# Changes to a minibinder against 5-formyltetrahydrofolate cyclo-ligase

The target is 5-formyltetrahydrofolate cyclo-ligase from Planococcaceae.

Target sequence: MDKSSQRKDMITQLKAMDSEEHREKSDSIIKFFLEDEAFQQAEVIGLTISAFPEVDTRRLIEECWKAGKKTAIPKCEPLSRGMAFRMIEDFSQLETVYMKLLEPIIEKTELVEPEQIDLLIVPGVVFSHDGYRIGFGGGYYDRYLTKYTGPTRSLAFAAQLCESVPVESHDIPVQRIYTEYGCSETKQVDR

Starting binder: MLSEKEKKALIYARAKIMLKELEKLGKENEEAKEILEGYSHREIYDKVFDVAKKEVEEFLEALQ

The predicted pose of the binder on its target:
Amino acid sequence: MDKSSQRKDMITQLKAMDSEEHREKSDSIIKFFLEDEAFQQAEVIGLTISAFPEVDTRRLIEECWKAGKKTAIPKCEPLSRGMAFRMIEDFSQLETVYMKLLEPIIEKTELVEPEQIDLLIVPGVVFSHDGYRIGFGGGYYDRYLTKYTGPTRSLAFAAQLCESVPVESHDIPVQRIYTEYGCSETKQVDR
Amino acid sequence: MLSEKEKKALIYARAKIMLKELEKLGKENEEAKEILEGYSHREIYDKVFDVAKKEVEEFLEALQ
């Protein structure tokens, strides 16, 4: 099955989750993630503003702020497929670019370079147990991970884990995946 | 010939119109809504820009 079909099938499956189940599983994932040692040490967390049916990162962002941590949110350039993270201290610094898709308002935010991100939470639609991913099709994180060399984590519902995903020689797996059942360790424990 | 900056501006303007049209279509047509819900918003956004770029480039070529 090609990446496009796997992506569409997974999105359809996740959208069948009702709002209560989605919230409860997202809360469980976040609880496990908050105990991560890299998270506890990090001052600047890079992550996305999620949209249903993704794991709900809005609550995670609030937890980061309560813990005195800073959050950097990506703004994507669709023609180049480039991605730049920008510091957010309040949700009012985000704008809707399409439907529920939120990005930083450039004029209200400061650019964050890859070296300034202490921990990067990498999104995906389908994950292998080895930490490889099928993303949303733009290749943004594949490119960004060539520049970002710090710790990586992903947040996923257990249903998003599959035996295998298509892997190319240059693909960079995430180091650790958290599900509603806890940490799902990848075979590549150190990077 | 248009500069790359001018071409990019046309592509962005076209893409923004297409995004607004898709939002309206999804609200007004149940079949369209169901089809669009099979994709993430990020994917739709990016593909609209791909299509807008192709349309603008083909149109500019046709004007020569």

Every structure and effect reported here is a computed prediction, not a measurement.

## The surface around target Phe136

Round 1 puts valine in place of binder Gly38 and phenylalanine in place of Arg42. Gly38, in helix 2, grazes target Lys8 and Ile11; Arg42, in helix 3, lies against target Cys76, Leu101 and Phe136 and pairs with Glu103. The changes render the binder far less sticky in the prediction. No reliable complex emerges, so contacts cannot explain the loss.

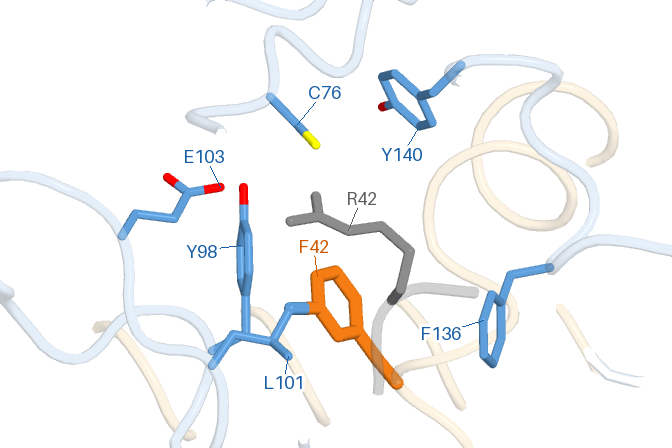
Phenylalanine in place of Arg42 near target Leu101, Glu103 and Phe136, with the old side chain gray, the new one orange and target residues blue. Dashes in these pictures mark polar contacts in a single prediction; the discussion ignores those that don't recur across predictions.

Round 2 tries methionine in place of binder Ser40, a loop residue touching target Phe136, and alanine in place of Ile44, which rests on target Tyr98. The predicted effect on binding is strongly unfavorable. The binder's placement is again uncertain; crowding at 40 or lost packing at 44 could be responsible.

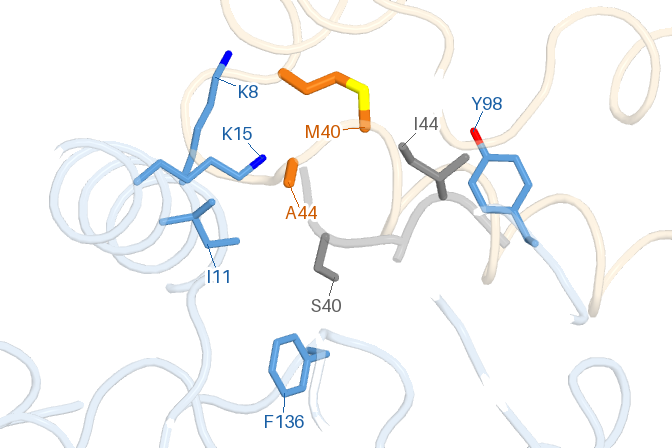
Methionine at 40 and alanine at 44, overlaid on the earlier pose, near target Tyr98 and Phe136.

Round 3 introduces aspartate in place of both binder Glu37, whose backbone hydrogen-bonds to target Lys15, and Gly38. Modelled binding shows essentially no change from the working design, which remains the starting sequence. The backbone bond survives and Asp38 pairs with target Lys8, but an exposed salt bridge may gain little over contact with water.

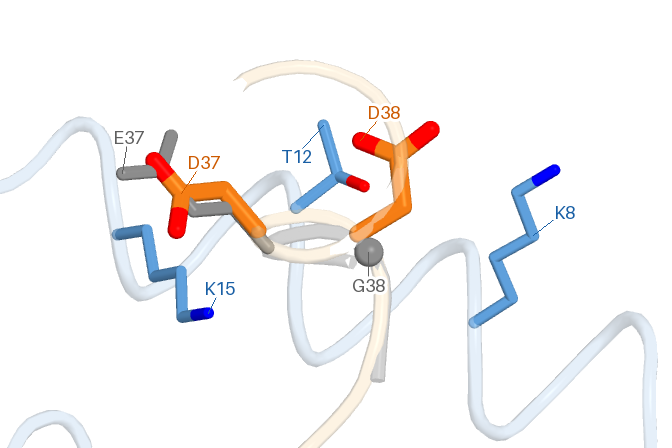
Aspartates at 37 and 38 beside target Lys8, Thr12 and Lys15.

Round 4 examines alanine in place of binder His41 and phenylalanine in place of Asp46, both in helix 3. His41 touches target Tyr98, Met99 and Lys100, bonding to the last one's backbone; Asp46 touches target Arg81 and hydrogen-bonds to Tyr140. Predicted binding is enhanced, and both changes enter the working design. Ala41 meets target Tyr98 and Leu101, and Phe46 meets Cys76, Phe136 and Tyr140, although binder Arg42 loses its salt bridge to target Glu103. This largely nonpolar patch plausibly prefers a hydrocarbon to a carboxylate, but either change could account for the gain.

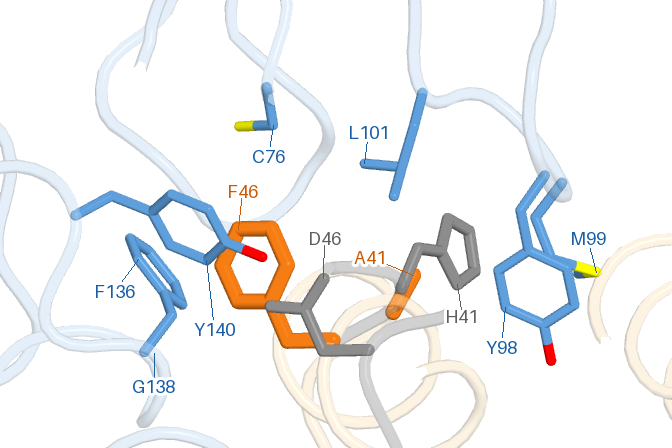
Alanine at 41 and phenylalanine at 46 among target Tyr98, Leu101, Phe136 and Tyr140.

## The target's Pro78 loop and neighboring surface

Round 5 brings asparagine in place of binder Lys8, which touches target Leu79 from helix 1, and leucine in place of Phe49, which touches target Pro78 from helix 3. The model makes the binder stickier, and both are kept. Asn8 lies against target Glu77 and Pro78 and hydrogen-bonds to the Leu79 backbone, while Leu49 reaches Cys76 and Pro78. The smaller pair may let both helices fit the loop more closely.

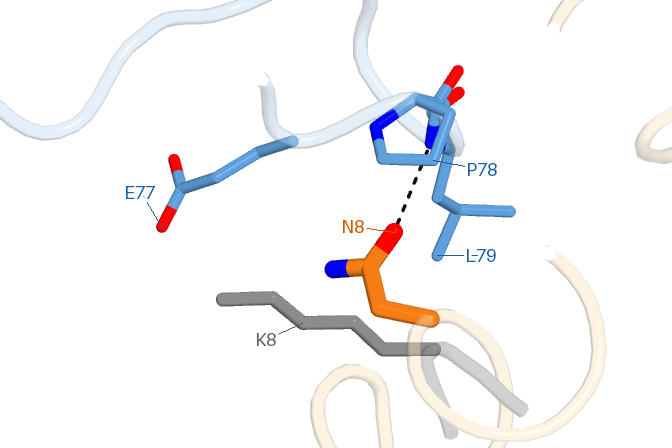
Asparagine in place of Lys8 at target Glu77, Pro78 and Leu79, with the old binder overlaid on the new pose.

Round 6 uses aspartate in place of binder Glu4, next to target Leu79, and isoleucine in place of Phe46, which covers target Cys76, Phe136, Gly138 and Tyr140. The computed effect is favorable, and both changes are carried forward. Asp4 still touches Leu79, and Ile46 sits on Phe136, Gly137 and Tyr140. A compact hydrophobe may fit better here, though the contacts offer no clear explanation.

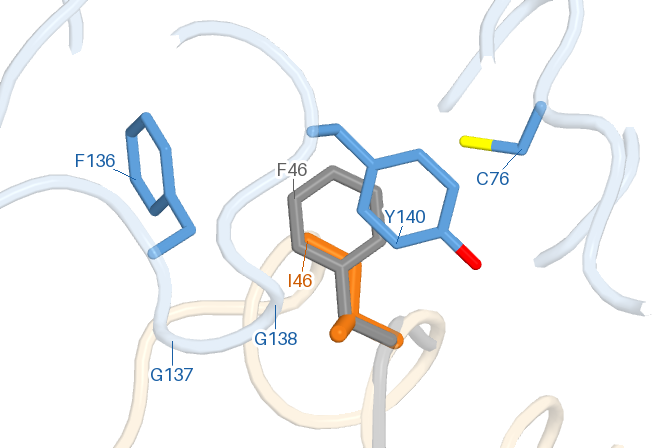
Isoleucine in place of Phe46 near target Phe136, Gly137 and Tyr140.

Round 7 sets valine in place of binder Ser40, now against target Ile11 and Phe136, and leucine in place of Lys53. That helix 3 lysine lies close to target Arg81, touches Leu79 and hydrogen-bonds to its backbone. The prediction is a regression from the working design. Val40 adds target Pro53, but Leu53 cannot make the backbone bond, which may matter more than relieving the repulsion from Arg81.

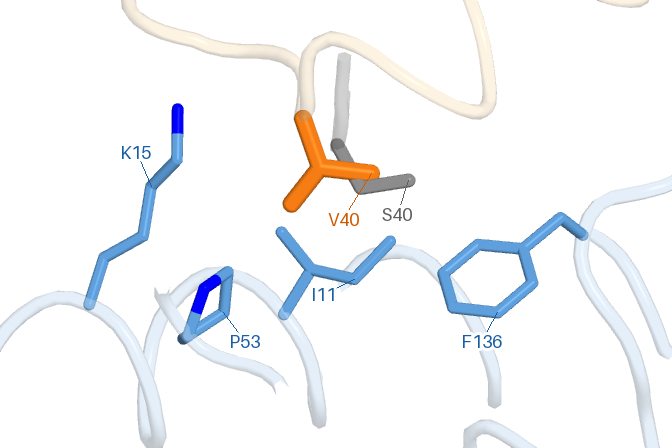
Valine in place of Ser40 near target Ile11, Pro53 and Phe136.

Round 8 examines isoleucine in place of binder Tyr45 and tyrosine in place of Ile46. Tyr45 rests on target Val97 and Leu101 and hydrogen-bonds to Glu103, while Ile46 covers Phe136, Gly137 and Tyr140. Modelled binding is diminished. Ile45 keeps nonpolar contacts but loses the hydrogen bond, and Tyr46 touches the same residues that Phe46 did. The missing hydroxyl at 45 or the return of a ring at 46 could explain it.

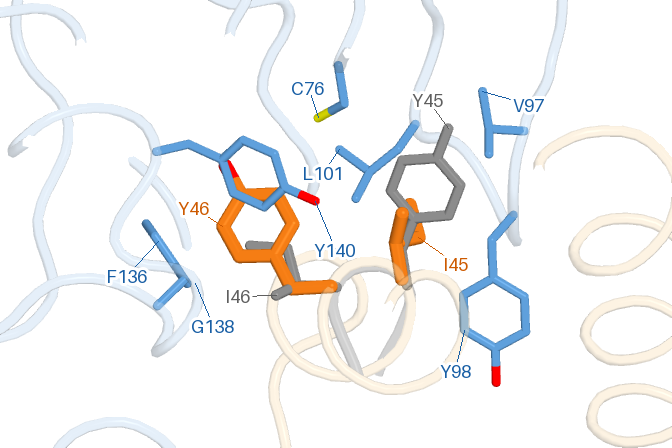
Isoleucine at 45 and tyrosine at 46 near target Val97, Leu101, Phe136 and Tyr140.

Round 9 places tryptophan in place of binder Leu49, which sits on target Cys76 and Pro78, and glutamate in place of Lys53, bonded to the target Leu79 backbone. The binder is predicted to be much less sticky. Trp49 retains only Pro78, Glu53 hardly reaches the target, and binder Tyr12 loses its bond to the target Cys76 backbone. The bulky indole may pry the surfaces apart, compounding the loss of lysine's bond.

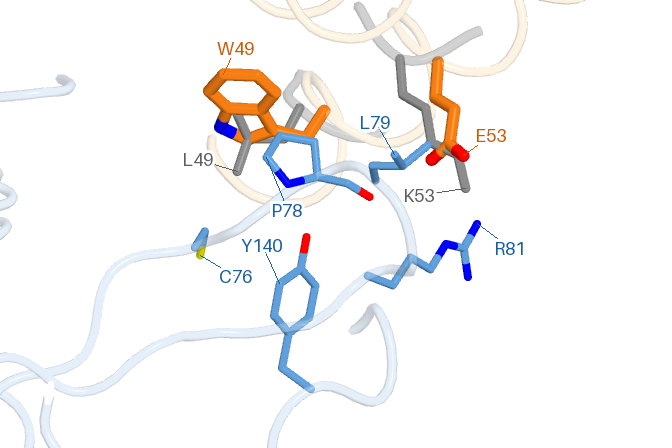
Tryptophan at 49 and glutamate at 53 near target Pro78, Leu79 and Arg81.

Round 10 tries phenylalanine in place of binder Asn8, also bonded to the target Leu79 backbone, and glutamine in place of loop residue Tyr39, which packs and hydrogen-bonds with target Lys8. The expected effect on binding is unfavorable. Phe8 still touches target Glu77 and Pro78, and Gln39 keeps a backbone bond to Lys15, but both side-chain hydrogen bonds disappear, a likely cost.

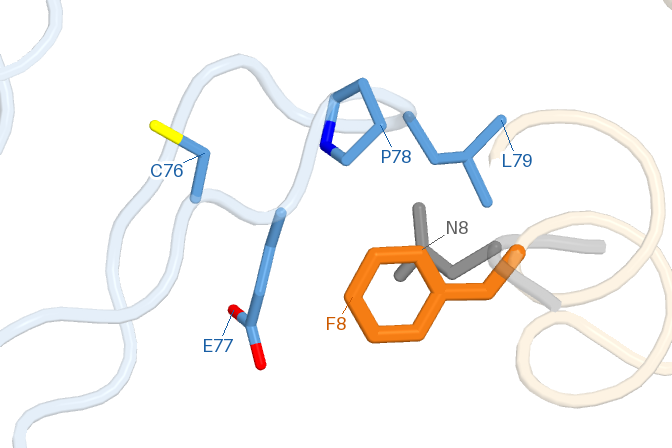
Phenylalanine in place of Asn8 beside target Glu77, Pro78 and Leu79.

Round 11 combines tryptophan in place of binder Asn8, at the target's Pro78 loop, with methionine in place of Ser40, against target Ile11 and Phe136. The model shows a large regression from the working design. Trp8 newly reaches target Ile106, and Met40 reaches Pro53 and Val125, yet neither binder residue 8 nor Lys53 now bonds to the Leu79 backbone. Added bulk seems a poor exchange for these bonds.

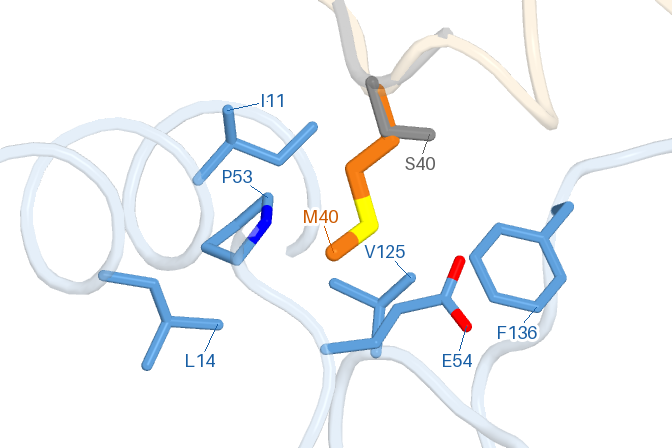
Methionine in place of Ser40 among target Ile11, Pro53, Val125 and Phe136.

## The site beside target Glu54

Round 12 examines phenylalanine in place of binder Arg42 and glutamate in place of Asp50. Arg42 now pairs with target Glu54, hydrogen-bonds to the Ile49 backbone and lies on Leu101 and Phe136; Asp50 pairs with target Arg81. Predicted binding is diminished. Glu50 preserves its salt bridge, whereas Phe42 offers only packing, so the loss of arginine's polar contacts is the likelier cause.

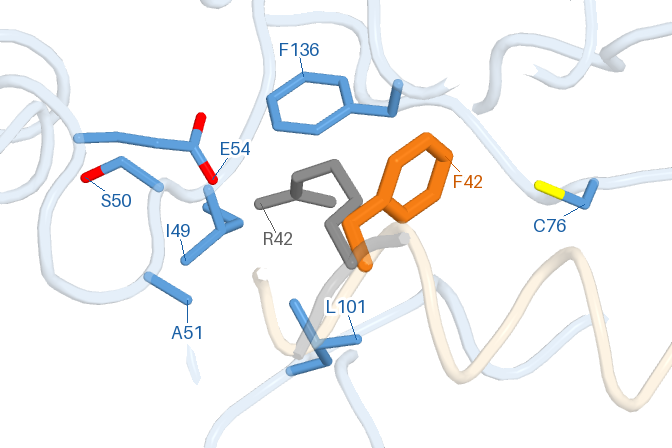
Phenylalanine in place of Arg42 near target Ile49, Glu54, Leu101 and Phe136.

Round 13 introduces leucine in place of both binder Arg42, the partner of target Glu54, and Lys53, bonded to the target Leu79 backbone. This renders the modelled binder less sticky. Leu42 still touches target Leu101 and Phe136, and Leu53 touches Leu79, suggesting that packing alone cannot replace the polar bonds.

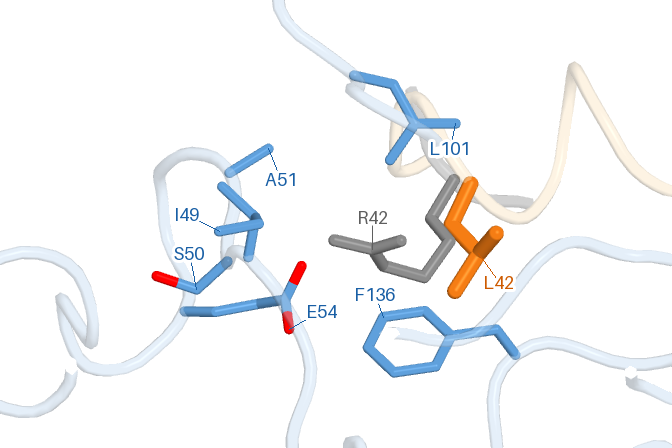
Leucine in place of Arg42 near target Glu54, Leu101 and Phe136.

Round 14 pairs leucine in place of binder Arg42 with tyrosine in place of Lys53, again altering the partners of target Glu54 and Leu79. The computed effect is unfavorable. Tyr53 lies on Leu79 without bonding to its backbone, and Leu42 leaves Glu54 without its arginine, so the same explanation probably applies.

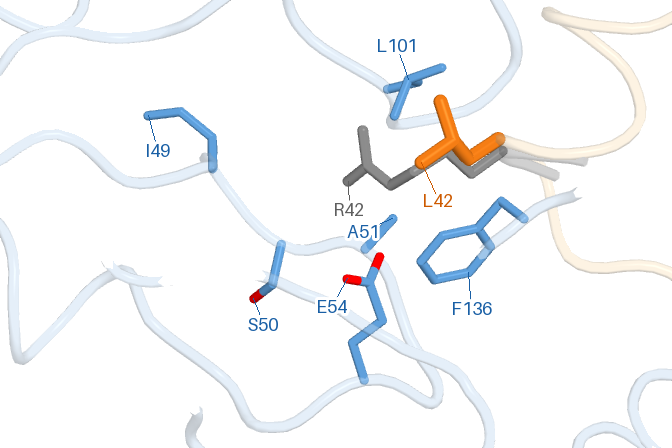
Leucine at 42 beside target Ile49, Ser50, Ala51 and Glu54.

## Contacts along binder helix 1

Round 15 puts tyrosine in place of binder Asn8, bonded to the target Leu79 backbone, and tryptophan in place of Glu23, which touches target Tyr98 and bonds to the Met99 backbone. Predicted binding falls far below the working design. Tyr8 lies along target Glu77, Pro78 and Leu79, while Trp23 only brushes Met99. Both backbone bonds vanish, as does that of binder Lys53, which probably explains the drop.

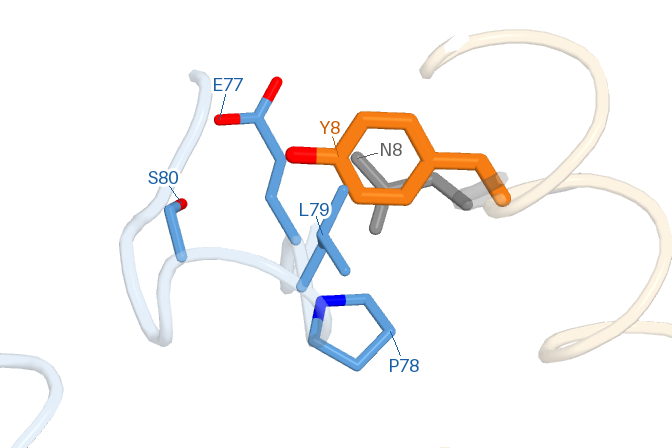
Tyrosine in place of Asn8 beside target Glu77, Pro78, Leu79 and Ser80.

Round 16 examines leucine in place of binder Tyr12 and alanine in place of Tyr39. Tyr12 touches target Lys75 and Pro78 and bonds to the Cys76 backbone; Tyr39 engages target Lys8. Modelled binding is essentially unaffected, and the working design stands. Leu12 keeps only Pro78 and Ala39 only the backbone bond to target Lys15. Both rings thus appear dispensable, which points to position 8 as the likelier cost in round 10.

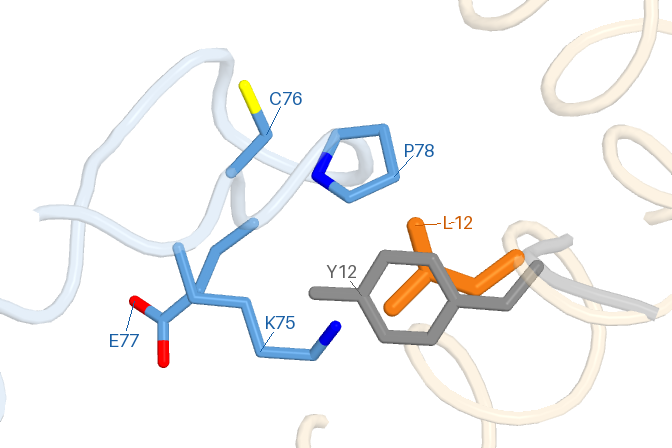
Leucine in place of Tyr12 near target Lys75, Cys76 and Pro78.

## The interface as a whole

The best design comes from round 6 and is predicted to bind far better than the start, with a confidently modelled interface. It carries Asp4, Asn8, Ala41, Ile46 and Leu49.

Final binder: MLSDKEKNALIYARAKIMLKELEKLGKENEEAKEILEGYSAREIYIKVLDVAKKEVEEFLEALQ

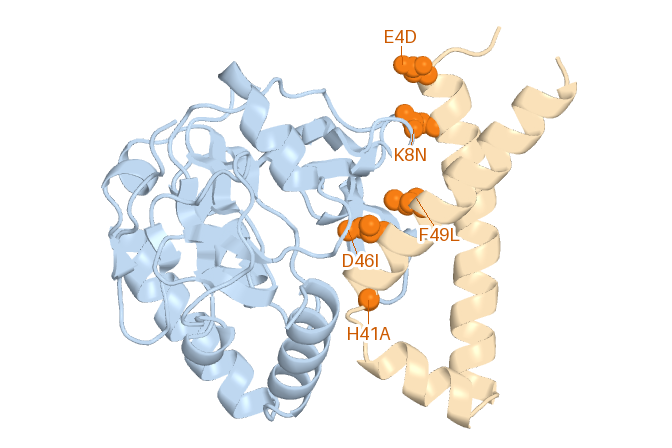
The final complex, with the target pale blue, the binder pale orange and side chains that differ from the start as orange spheres.

Because changes come in pairs, preferences at single positions remain inferences. The predictions favor compact nonpolar residues on binder helix 3: alanine at 41 against target Tyr98 and Leu101, isoleucine at 46 against Phe136 and Tyr140, and leucine at 49 against Cys76 and Pro78. Around these they favor retaining polar partners: binder Asn8 and Lys53 for the target Leu79 backbone, Arg42 for Glu54, Tyr45 for Glu103, Glu23 for the Met99 backbone, and an acid at 50 for Arg81. Binder positions 12, 37 and 39 appear tolerant, as does aspartate at 38. The predictions disfavor aromatic rings at 8, tryptophan at 49, larger hydrophobes at 40, and trading the polar bonds at 42 or 53 for packing alone.